# A minibinder at the surface of an actinomycete protein

The starting design was a 63-residue minibinder that rested two helices and their neighboring loops against its target, a mycothiol-dependent maleylpyruvate isomerase metal-binding domain-containing protein from Actinomycetes.

Target sequence: MTKSTARPVEAEEFLTALQELSPHALTACPEWNVHDIGAHLAGIYEEVTRHVQAYSAGAPLKSTRGFEEREAPFRELSPAELLRTVDREEDRMRQEIRAVIDEEPDATLWWTGRWMRVDAFLSHLRSECAIHRWDMYGEDDVSMRLLQQFDLFKHAVTNIGAKPLCARGIDKYGAELSGLSARVRTDGLPDLRIDVTDSVPTMDLVDPADEATISGDQAARLLLLWGRSPATPSTRLQGCGSNNDVLRLRRLLSGY

Starting binder: MNDRFTKEERQAVEAEFIAGLLAEMQERDGDNFTVDDFIQYVRRFGDFDPDHIRQIYYDVINQ

The binder's opening loop lay against target Y55, and its first helix covered target W110 and W115. Its second helix and the following loop reached target K163, I170 and D171. Every structure and binding effect described here was computed rather than measured. Each step made replacements in the parent sequence, meaning the best binder so far, and was judged against it.

## The opening loop and first helix

Step 1, F5T, replaced a loop phenylalanine that lay against target Y55 and W115. It was expected to reduce affinity greatly. No reliable bound arrangement emerged, probably because a small, polar threonine could not fill the space between two aromatic rings.

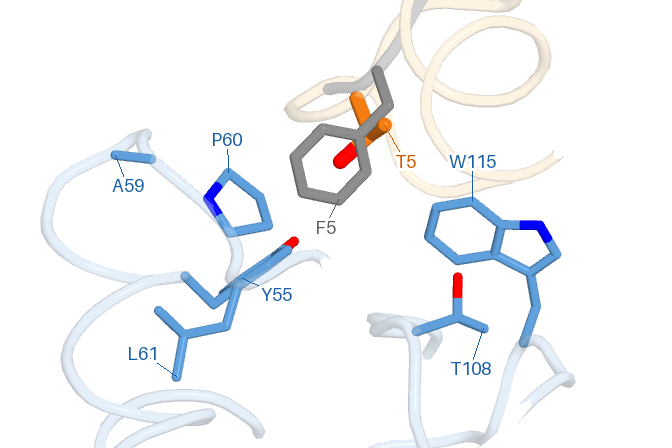
F5T near target Y55 and W115, with the old side chain gray, the new one orange and target residues blue. The close-ups each come from a single predicted structure, whose polar contacts are dashed; only those that persist from model to model count as bonds in the text.

Step 2 combined V13A and E16P in the first helix, where V13 touched target W110 and W115 and E16 had no steady partner. Predicted affinity was about unchanged, and the parent sequence stayed. The binder shifted: A13 met target L61 and formed a backbone hydrogen bond with target T64, while P16 met target S63. These gains may have offset losses elsewhere, including binder F5's contact with target Y55.

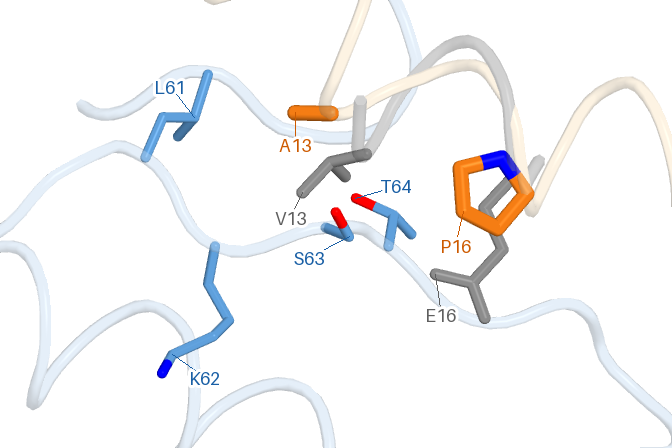
V13A and E16P near target L61, S63 and T64, with the old binder overlaid on the new pose.

Step 3 paired R10F with F17T. Binder R10 had leaned on target W115, and F17 on target W110, T112 and G113. The pair was expected to reduce affinity sharply, and the binder could not be placed reliably. Losing the broad ring at position 17 was a plausible cause, though either replacement could have contributed.

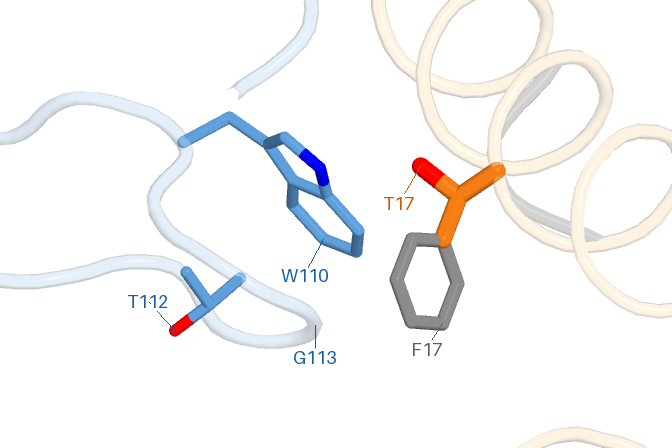
F17T overlaid on the earlier pose, beside target W110, T112 and G113.

Step 4 introduced R4K and R10K. Binder R4 had lain against target Y55, hydrogen-bonded to its backbone and formed a salt bridge with target E104, while R10 touched target W115. The lysines were expected to reduce affinity, and no dependable pose emerged. Both kept the positive charge, suggesting that arginine's flat, hydrogen-bonding tip mattered at one or both sites.

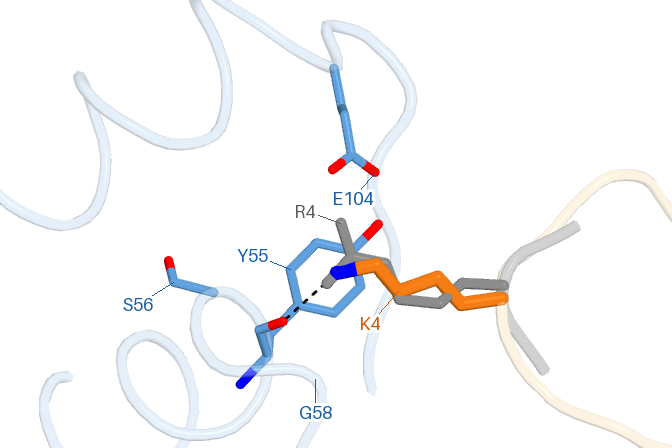
R4K beside target Y55 and E104.

## The second helix and the charged contacts

Step 5, Y41F, removed the hydroxyl from a second-helix tyrosine with no steady target contact. Affinity was expected to stay much the same, and the replacement was not kept. F41 only grazed target D171, and binder R28 gained a salt bridge to that residue without evident benefit.

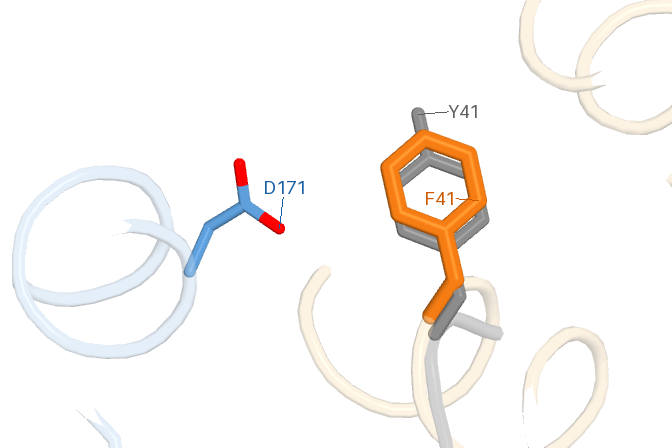
Y41F beside target D171.

Step 6 made R4E and D47N, at residues that formed salt bridges with target E104 and K163, respectively. Together they were expected to reduce affinity severely, leaving no trustworthy pose. A glutamate would probably repel target E104, and neutral asparagine could not supply a salt bridge, but the two effects were not separated.

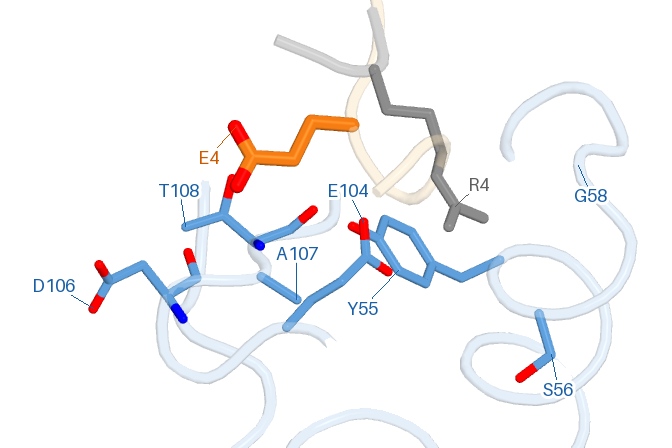
R4E overlaid on the earlier pose, near target Y55, E104 and D106.

Step 7 joined E16P with R43S. Binder E16 lacked a steady partner, and R43 only brushed target K163. This pair was expected to enhance affinity, and the variant became the parent sequence. P16 rested on target S63, and the backbone of S43 hydrogen-bonded to target K163. Binder R4 gained a hydrogen bond to target Y55, while binder E24 and R28 formed salt bridges with target R168 and D171. Removing a positive charge near a lysine may have helped, although neither replacement was tested alone.

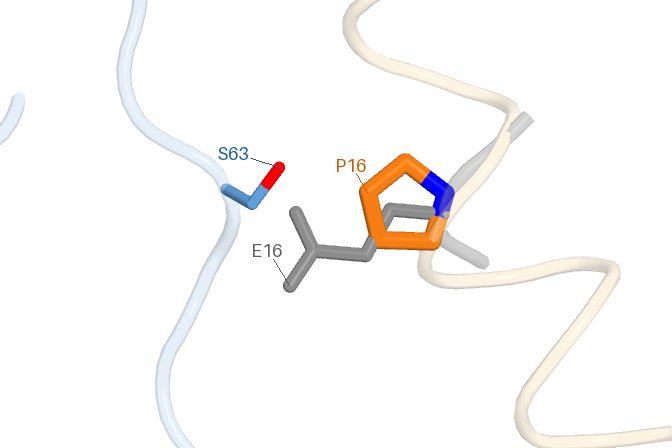
E16P beside target S63, with the old binder overlaid on the new pose.

Step 8 applied R4K and D47S, altering the arginine that held target Y55 and E104 and the aspartate paired with target K163. The combination was expected to reduce affinity. K4 kept the salt bridge but lost the hydrogen bond to the backbone of target Y55, and S47 scarcely reached target K163. Binder E24 and Y41 also lost their bonds to target R168, so the cost may have been spread over several polar contacts.

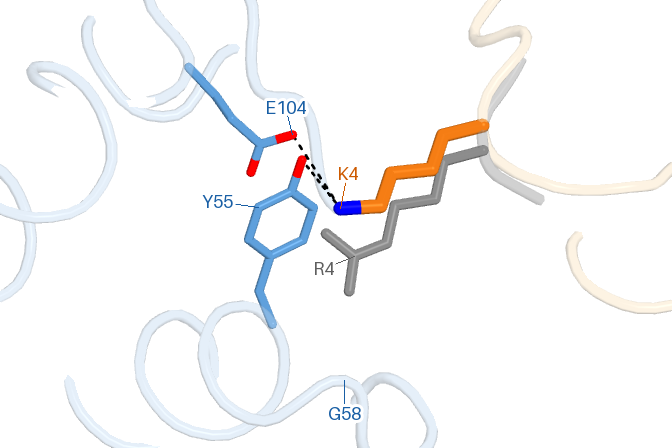
R4K near target Y55, G58 and E104.

## Along the first helix and the tryptophan patch

Step 9 brought in V13N and E14Q. Binder V13 had nestled among target L61, W110 and W115, while E14 touched target W110 and hydrogen-bonded to target W115. A large drop in affinity was predicted, with no reliable placement. Burying a polar asparagine in this greasy patch was probably costly, and glutamine may have weakened the hydrogen bond.

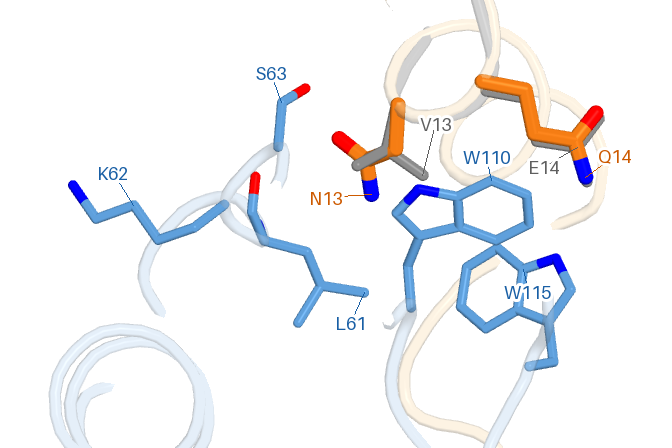
V13N and E14Q overlaid on the earlier pose, near target L61, W110 and W115.

Step 10, V13I, enlarged that same valine by one carbon. It was expected to leave affinity about level and was not carried forward. I13 retained both target tryptophans and touched target K62, while small contacts elsewhere came and went. The site appeared to tolerate a larger nonpolar group without rewarding it.

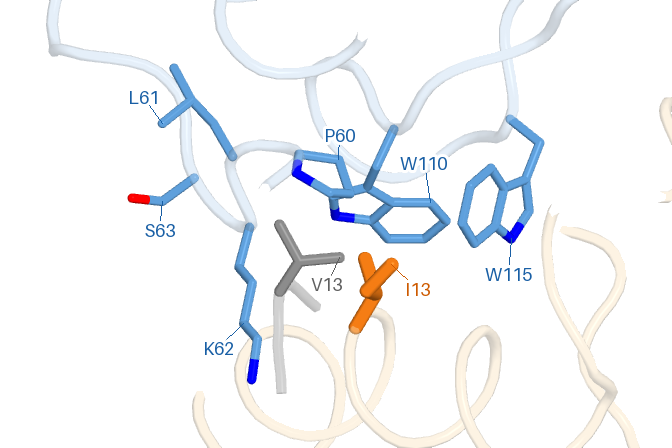
V13I among target K62, W110 and W115.

Step 11, E24Q, neutralized the glutamate paired with target R168. Predicted affinity hardly moved, and the parent sequence was retained. Q24 had no steady target contact, suggesting that the salt bridge had contributed little, as is common for charge pairs exposed to water.

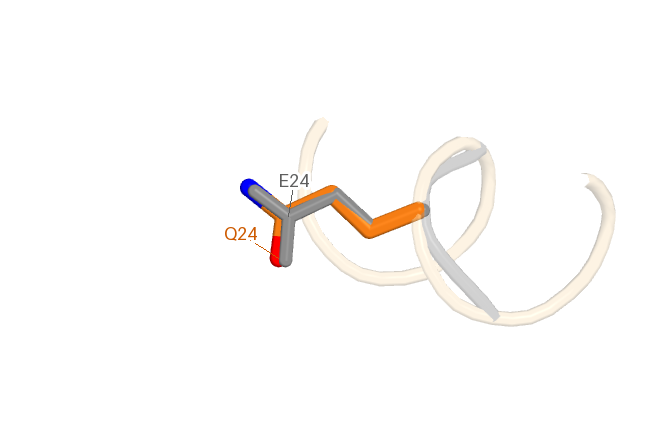
E24Q with the old binder overlaid on the new pose and no target residue close enough to draw.

Step 12 combined F5R and E14D. Binder F5 had contacted target Y55, L61 and W115, and E14 had engaged both target tryptophans. These replacements were expected to reduce affinity greatly, and no convincing complex emerged. As with F5T, a polar side chain probably suited the hydrophobic site poorly, though the shorter aspartate might also have fallen short of target W115.

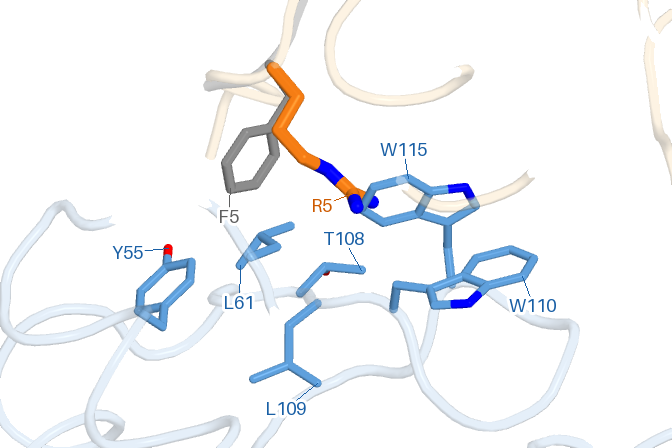
F5R overlaid on the earlier pose, among target Y55, L61 and W115.

## The second helix beside target D171

Step 13 returned to Y41F. In this parent sequence, Y41 hydrogen-bonded to target R168 and lay against target D171. The replacement was now expected to enhance affinity and was kept. F41 lost the hydrogen bond but stayed against target D171, which binder R44 now also pressed on, and the backbone of binder G46 bonded to target K163. The contrast with step 5 suggested that the benefit depended on how the binder sat once P16 and S43 were present.

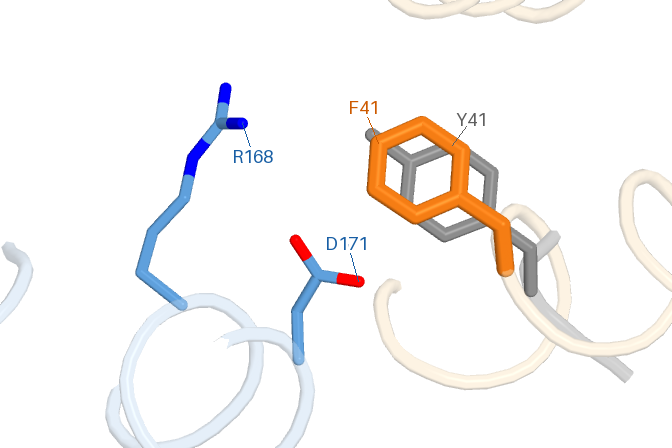
Y41F near target R168 and D171.

Step 14, R44Y, replaced an arginine that lay across target A167, I170 and D171 and formed a salt bridge with the last. It was expected to enhance affinity and entered the parent sequence. Y44 covered the same three residues without the salt bridge. A rigid ring may have matched this partly nonpolar surface better than a flexible, charged chain.

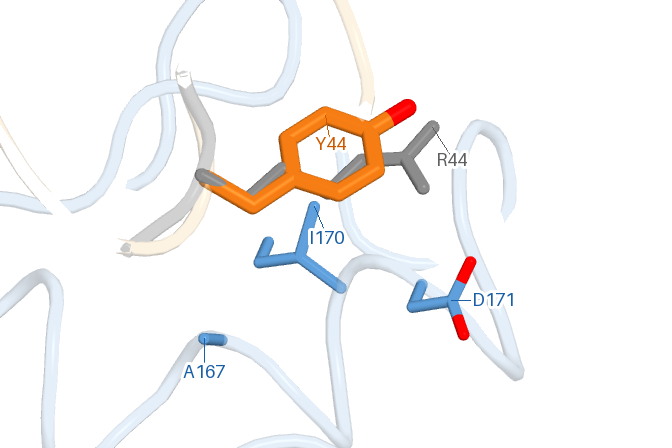
R44Y against target A167, I170 and D171.

Step 15 paired Y44W, at that same site, with F17N, at the ring covering target W110, T112 and G113. The pair was expected to reduce affinity. The binder shifted, with W44 extending to target K163, V200 and P201 while N17 only skimmed target T64 and T112. Binder R4 lost its salt bridge, and F5 left target Y55. Removing the F17 ring could explain the decline, so tryptophan's own effect remained unknown.

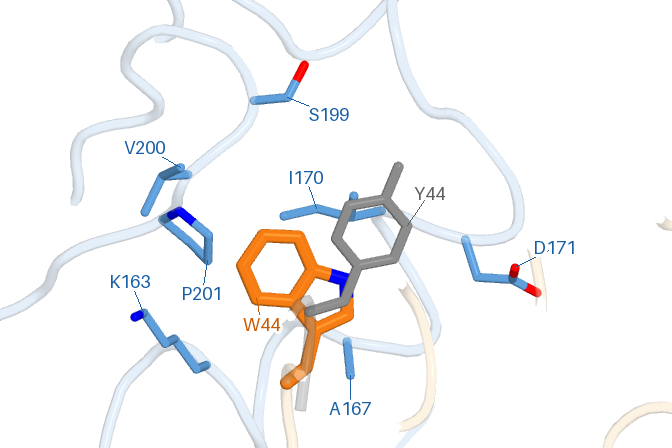
Y44W near target K163, A167, I170, V200 and P201.

## The first helix beside the target loops

Step 16, A12Y, replaced an alanine that lightly touched target S63. It was expected to reduce affinity steeply, and the binder had no dependable pose. Tyrosine probably lacked room beside the target loop, a reminder that a residue with little contact can matter by being small.

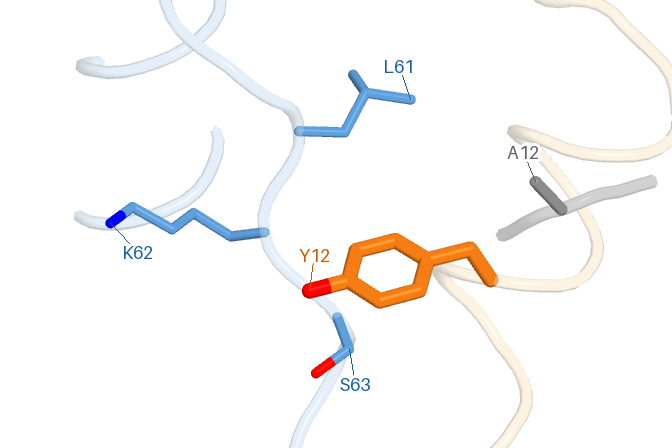
A12Y beside target L61, K62 and S63.

Step 17 combined R4K and F17R. Binder R4 had engaged target Y55 and E104, and F17 had covered target W110, T112 and G113. A large loss of affinity was predicted, with no reliable bound arrangement. A charge probably substituted poorly for the ring, although lysine at position 4 may have shared the blame.

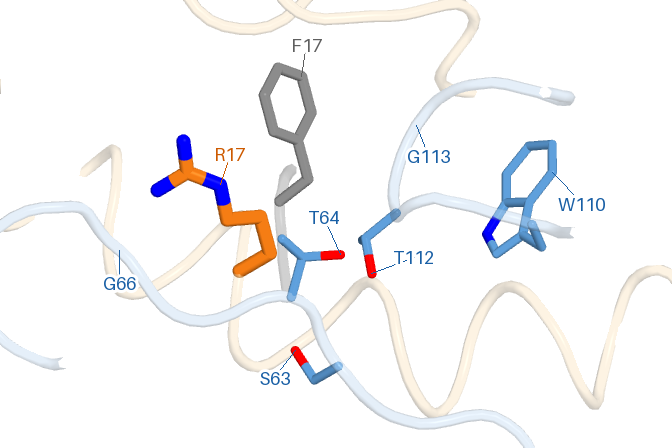
F17R near target W110, T112 and G113.

## The interface as a whole

The best design came from step 14 and carried E16P, Y41F, R43S and R44Y. Together these were expected to enhance affinity greatly over the start, and the interface was modelled with confidence.

Final binder: MNDRFTKEERQAVEAPFIAGLLAEMQERDGDNFTVDDFIQFVSYFGDFDPDHIRQIYYDVINQ

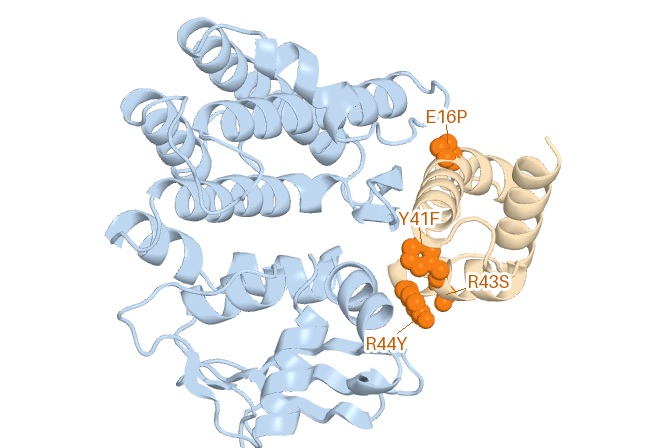
The final complex, with the target pale blue, the binder pale orange and side chains that differ from the start as orange spheres.

The predictions favored hydrophobic cover for target Y55, L61, W110 and W115, supplied by phenylalanines at binder positions 5 and 17 and a modest nonpolar residue at 13. Around this core they favored keeping binder R10 and E14 by the tryptophans, R4 opposite target E104 and D47 opposite target K163, although the evidence for these four, and for F17, came from paired replacements. The charge at binder position 24 seemed dispensable.

Against the target helix bearing A167, I170 and D171, the predictions preferred binder Y44 and F41, in the company of P16 and S43. They argued against bulk at binder position 12, against lysine or glutamate at 4 in the combinations tried, and against polar or charged side chains at 5, 13 and 17.